Mutating a minibinder against a Methanobacteriales phosphate transport regulator

The target is a phosphate transport regulator from Methanobacteriales.

Target sequence: MKNLFKRESKVEEYSKDHVETVYRCVNQLNVLMKHFYENDFESIEKTAQEIADLEHEADIIRRKMEIEFFNGAFLPFDREDRIILAEEVDSVADMTEETGFGICLSKINFPTIYKTDFMELTESVQNTVSALKKCIELLSEDLGQALDTAHEVESLEDVVDKIERKILRRLYEDYKKGEIDILTHIELKSTVLRIGNIADRAENASDRVPIIVAKRKG

Starting binder: RRRRSAYRVLVRSLERYLKNGGSGSIEEIRRAAVASGISAQEFDRIYSGFKYLAKHSPSFRRRLQ

Structure prediction before any mutation:
């Protein structure tokens, strides 16, 4: 009906704005990481606050989508999956904020020997979330391409996993050799795991897409 | 990563089953999904949709490669 179509269009617009804001969180985490490589703690704290503000903005957009769902956007079987999808996309921003806060709180000096490794990791995560953004945008435009892009998110997350494991192995070996102390090892390990988890959450969100498409058929 | 989503596990299991031409135990996949909290009705709808997509959607078939 006309009212149902209008509410669905609003949800699709909010969904695009939501994932764009989530992607901005991840972009700002990369900025925070550059400050971390330089041990610029004042800039780390400022950028962590900017990420928190973006996460709050994303949560506001998600709540606007929930209002439309409550007021009857989508058929009931579609609505439930779309609510879960929005929550899973939002969790990418949540993890991004948690990562920035953890770095800000720890105040450890970043060992420059790991800069290239961490840059590779953060770039791979950014690529994964960029693909998620495309996937979400395609849901209202081309379900076939949305399925293709959801599969791409899975492949990109596999790349993140490989980089993560490489860094974790290096951190463990360097600690055993006495090249870094226990505090540095623990905090960098936590940071690597959190950064990798951003991509894992993006993959969780993208895994809802084949279910959405399948349920519309079944 | 305390545990995988029941839905991620279901998607992977169904894709593997369909990649193998439907050989293997669909009932075992169904029981695992139900044990993880996915209703039998929801499983049947997802499975029916996946079968249709495997037959008619090139994009979905690429996921099975």
């Amino acid at each position: 009906m006309k009212n149902l179509f209008k509410r669905e269009s609003k949800v699709e617009e909010y969904s695009k704005d939501h994932v764009e804001t989530v992607y901005r969180c991840v972009n700002q985490l990369n900025v925070l990481m550059k400050h971390f490589y330089e041990n610029d703690f004042e800039s780390i704290e400022k950028t962590a606050q900017e990420i928190a503000d973006l996460e709050h903005e994303a949560d506001i957009i998600r709540r606007k989508m929930e209002i439309e769902f409550f007021n009857g956007a989508f058929l009931p079987f579609d609505r439930e999956d779309r609510i879960i999808l929005a929550e899973e996309v939002d969790s990418v921003a949540d993890m991004t904020e948690e990562t920035g806060f953890g770095i800000c709180l720890s105040k450890i000096n970043f060992p420059t020997i790991y800069k290239t490794d961490f840059m590779e990791l953060t770039e791979s995560v950014q690529n994964t979330v960029s693909a998620l953004k495309k996937c979400i945008e395609l849901l209202s435009e081309d379900l076939g391409q949305a399925l293709d892009t959801a599969h791409e998110v899975e492949s990109l997350e596999d790349v993140v996993d490989k980089i993560e494991r490489k860094i974790l192995r290096r951190l463990y070996e360097d600690y055993k050799k006495g090249e870094i102390d226990i505090l540095t090892h623990i905090e960098l390990k936590s940071t690597v795991l959190r950064i990798g988890n951003i991509a894992d959450r993006a993959e969780n969100a993208s895994d809802r897409v084949p279910i959405i498409v399948a349920k519309r058929k079944g | 990563r305390r545990r995988r989503s029941a839905y991620r596990v279901l998607v992977r299991s169904l894709e593997r089953y369909l990649k193998n031409g439907g050989s293997g135990s669909i009932e075992e996949i169904r029981r695992a999904a139900v044990a993880s909290g996915i209703s039998a009705q929801e499983f049947d709808r997802i499975y029916s949709g996946f079968k249709y997509l495997a037959k008619h959607s090139p994009s979905f078939r690429r996921r099975l490669q």

All structures and effects on binding here come from computer modelling, not from measurement.

The first mutant combines R12V and R63E. Binder R12 forms salt bridges with target E154, E203 and D207, while binder R63 rests against L147, H151 and P210. The pair is predicted to weaken binding. V12 has no lasting contact, and E63 hydrogen-bonds to target H151 but sits near D148. Lost salt bridges and charge repulsion could both contribute, and the starting binder remains the parent sequence.

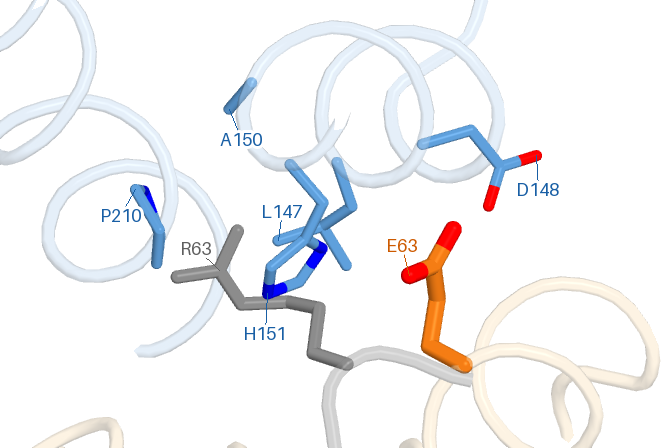
R63E near target L147, D148, H151 and P210, with the old side chain gray, the new one orange and target residues blue. In every panel, a dashed line is a polar contact in that particular model; the description keeps to bonds found in a majority of the models.

Next come R8Q and F50L. In the binder's first helix, R8 pairs with target D200 and D207; in its third, F50 lies against target P210 and A214. The modelled interaction gets weaker. The binder cannot be placed reliably, so there are no contacts to explain why.

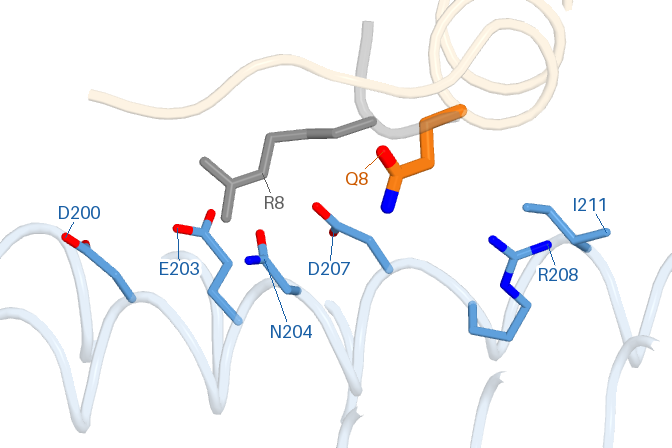
R8Q among target D200, E203, N204 and D207.

R8Y alone swaps that same salt-bridging arginine for an aromatic ring. It is predicted to be tolerated, with no gain, and is not kept. Y8 only grazes target D207, but binder R4 picks up a salt bridge to target E203, which may compensate.

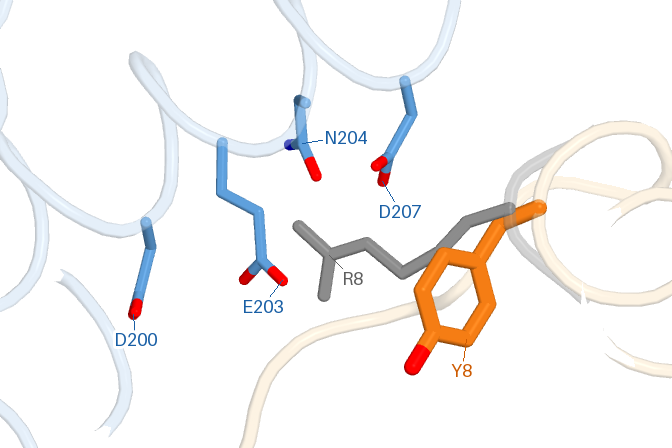
R8Y with target D200, E203, N204 and D207.

Y7L replaces a first-helix tyrosine that leans on target R208 and I211. Predicted affinity increases, and this becomes the parent sequence. Leucine keeps both contacts and adds target D207, while binder F50 now reaches I211. The smaller side chain may let the surfaces settle closer.

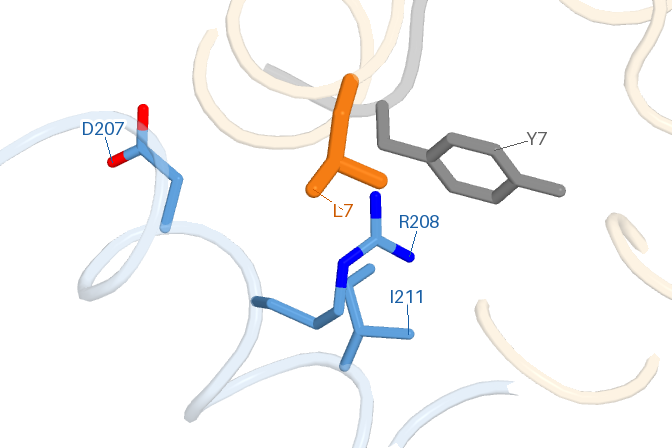
Y7L beside target D207, R208 and I211.

I46L and L53V alter the third helix, where I46 touches target I211 and K215, and L53 touches target V213, A214 and K217. The combination is computed to be strongly unfavorable and is dropped. No dependable bound structure emerges. Both replacements are hydrophobic, so shape may matter here, though neither can be blamed individually.

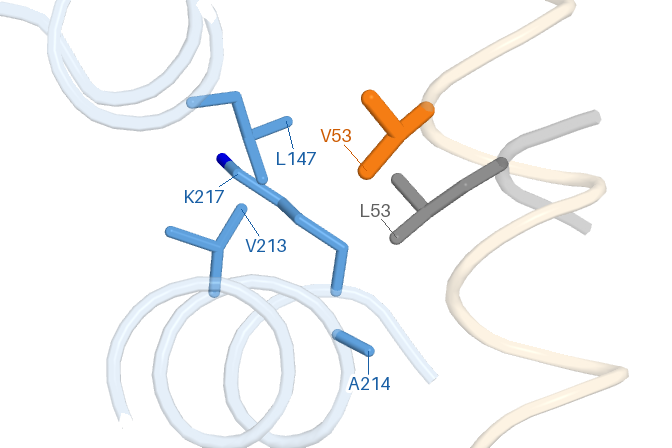
L53V near target L147, V213, A214 and K217.

R8Q now appears alone. In the current parent sequence, R8 forms salt bridges with target D200, E203 and D207 and hydrogen bonds to N204 and the D200 backbone. Predicted affinity decreases, so arginine stays. Glutamine holds only target D207, through a hydrogen bond and packing, and binder L7 loses touch with D207 and R208. Since tyrosine is tolerated here, lost charge alone seems an incomplete explanation; the disturbed neighboring packing may matter too.

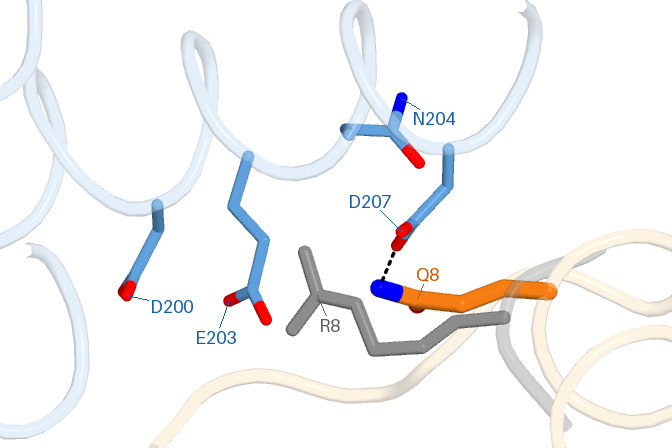
R8Q facing target D200, E203, N204 and D207.

L7Y with R8S restores tyrosine where leucine contacts target D207, R208 and I211, and puts serine in place of the salt-bridging arginine. This is predicted to strengthen binding, and both are carried forward. Y7 again meets R208 and I211, S8 hydrogen-bonds to target N204 and D207, and binder S5 gains a backbone hydrogen bond with N204. The mutant differs from the start only by R8S, so serine earns the credit, perhaps because a short polar side chain lets the helix approach closely.

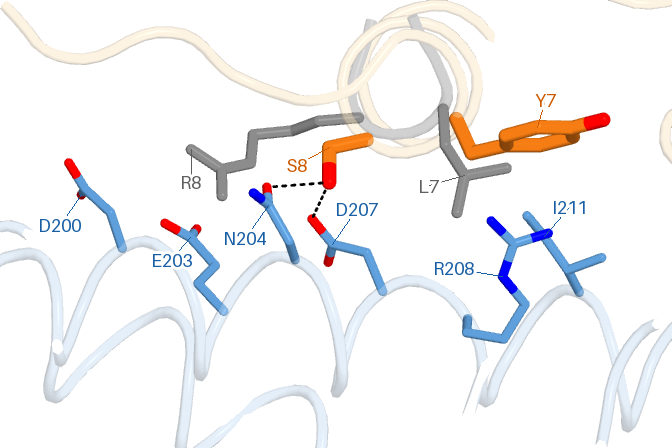
R8S and L7Y with target N204, D207, R208 and I211.

E42A and S59A come together. Binder E42 pairs with target K215 while lying near the like-charged D81; S59, in the binder's fourth helix, hydrogen-bonds to target D148 and the G144 backbone. The change is predicted to be damaging and is discarded. A42 makes no stable contact, and A59 still touches target G144 and L147 but without the hydrogen bonds. Either polar loss could be responsible.

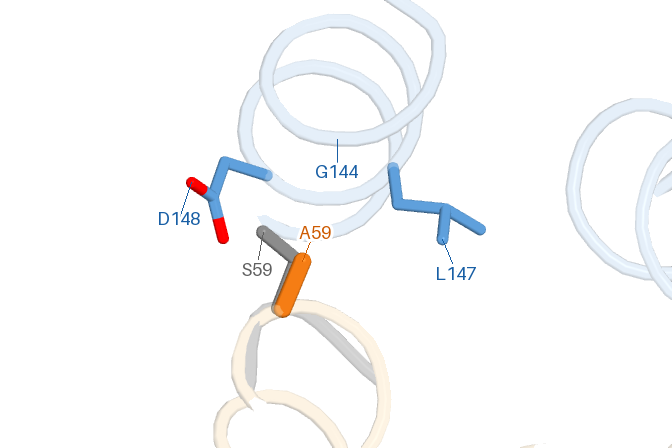
S59A beside target G144, L147 and D148.

Back in the first helix, V11L and E15M replace a valine touching target I211 and a glutamate close to target E154. The modelled interaction gets stronger, giving a new parent sequence. L11 reaches target D207 and P210, while M15 has no persistent partner. Binder R63 gains a salt bridge to E154, and binder F50 regains I211. Better packing and relief of charge repulsion are both plausible, but cannot be separated.

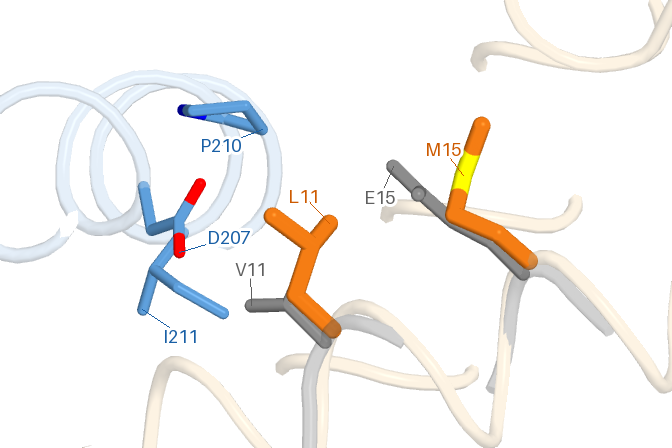
V11L and E15M with target D207, P210 and I211.

R12Y and R63S remove two arginines that both pair with target E154 and D207, with R12 also reaching E203. Predicted affinity decreases sharply, and neither is kept. Y12 hydrogen-bonds to E203 and D207, and S63 retains only target H151. Neutral groups probably substitute poorly for positive charge against this acidic cluster.

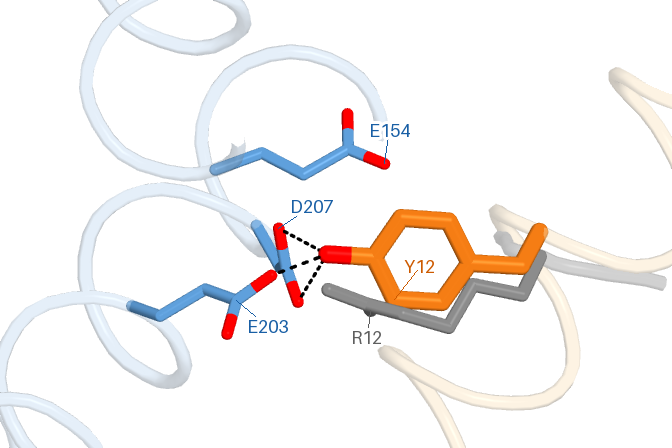
R12Y facing target E154, E203 and D207.

R4L changes an arginine in the binder's N-terminal loop that forms a salt bridge with target E203. The modelled interaction is essentially unchanged, and the parent sequence stands. L4 merely brushes target N204. The lost bridge may be worth little because it comes from a loop, and binder R12 also pairs with E203.

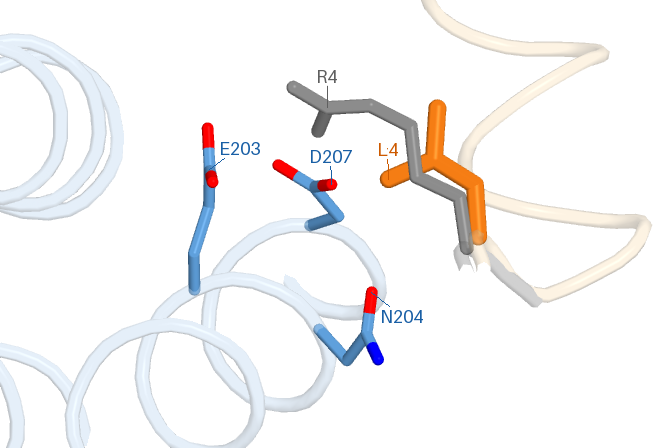
R4L near target E203, N204 and D207.

R45Y and F50G both sit in the third helix. R45 contacts target F77, K215 and G218 and hydrogen-bonds to the K215 backbone, while F50 covers target P210, I211 and A214. This mutant is predicted to be severely damaging and is set aside. Y45 keeps F77 and G218 but loses K215, and G50 scarcely reaches A214. Glycine probably leaves a gap and may destabilize the helix, although the tyrosine could contribute.

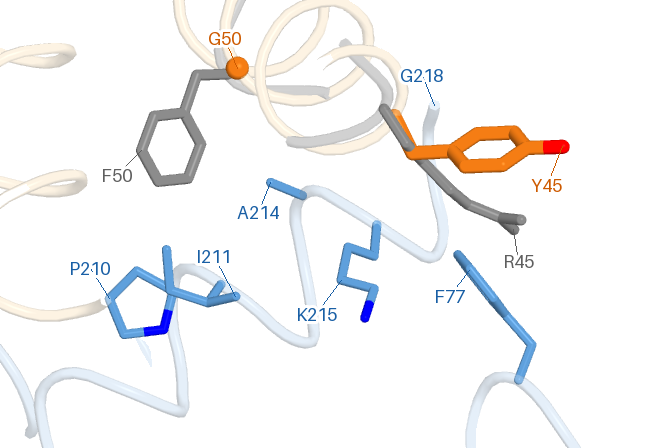
R45Y and F50G with target F77, P210, I211, A214, K215 and G218.

F50S takes the same ring off target P210, I211 and A214, leaving binder R45 intact. It is predicted to weaken binding greatly, so phenylalanine stays. Serine makes only glancing contact with A214, and a new contact between binder L11 and I211 does not make up for it. Losing F50 is thus sufficient for a large predicted loss, most likely because a hydrophobic patch goes uncovered.

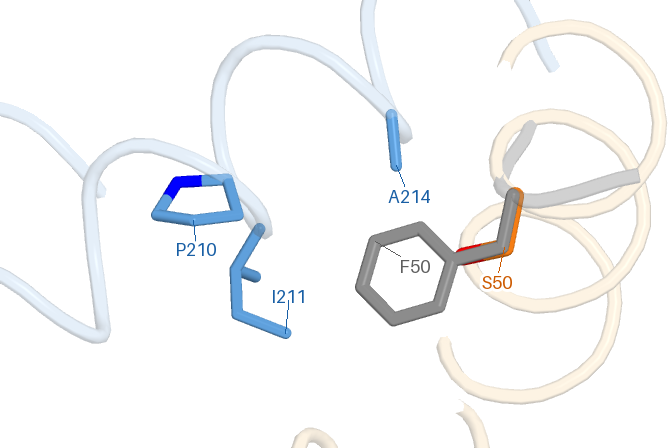
F50S over target P210, I211 and A214.

R12S and R63K again replace the arginines paired with target E154 and D207. The result is computed to be highly unfavorable, and both arginines remain. S12 has no consistent contact, and K63 touches target H151 without forming salt bridges despite its charge. Lysine may lack arginine's reach and hydrogen-bonding geometry, but losing R12 could account for the result by itself.

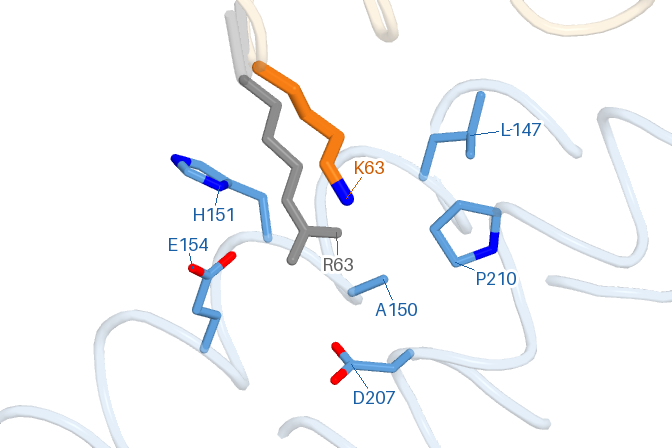
R63K among target H151, E154, D207 and P210.

R45A and S59A trim the arginine lying on target F77, K215 and G218 and the serine hydrogen-bonded to target G144 and D148. Predicted affinity stays about level, and the parent sequence is retained. A45 just skims target A214 and G218, while A59 still rests on G144 and L147. Both original side chains appear dispensable, which suggests that E42A caused the loss when it accompanied S59A, though in a different parent sequence.

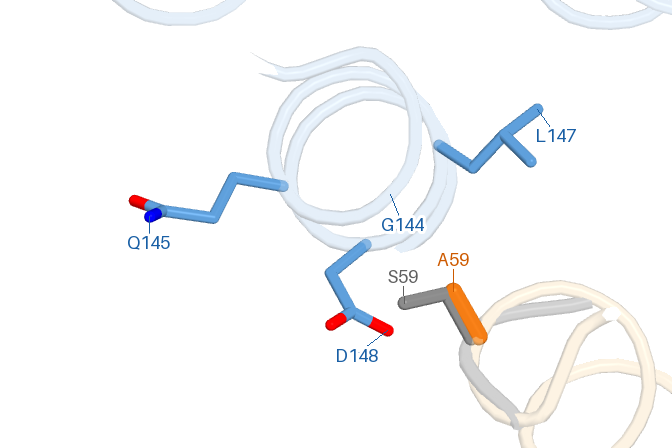
S59A with target G144, Q145, L147 and D148.

The best design overall carries R8S, V11L and E15M. It is predicted to bind much more strongly than the start, with a confidently modelled interface.

Final binder: RRRRSAYSVLLRSLMRYLKNGGSGSIEEIRRAAVASGISAQEFDRIYSGFKYLAKHSPSFRRRLQ

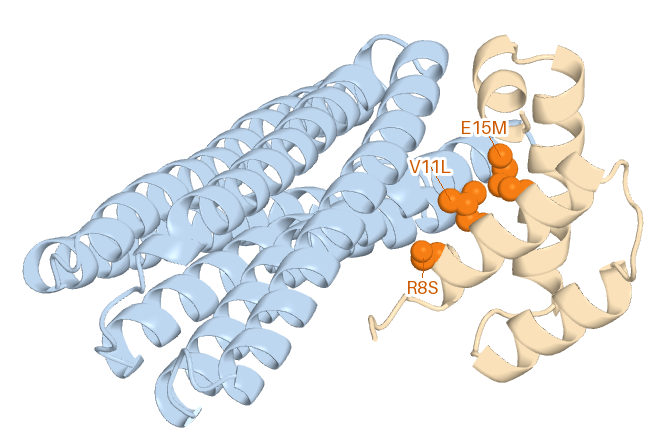
The final complex, with the target pale blue, the binder pale orange and side chains that differ from the start as orange spheres.

The predictions favor a binder that covers the target's hydrophobic patch and answers the acidic cluster beside it. For the patch around target P210, I211, V213 and A214, that means a large hydrophobic side chain at binder position 50, where phenylalanine fares best, supported by I46, L53, Y7 and L11. For target E154, E203 and D207, it means arginines at binder positions 12 and 63, though these are only ever changed together.

They also favor a small hydrogen-bonding serine at binder position 8, probably a glutamate at 42 opposite target K215, and possibly an uncharged residue at 15. Binder positions 4, 45 and 59 look more forgiving. The changes to avoid are shrinking F50, replacing both key arginines, reshaping I46 and L53 together and, more tentatively, placing acidic side chains next to target D148 or E154.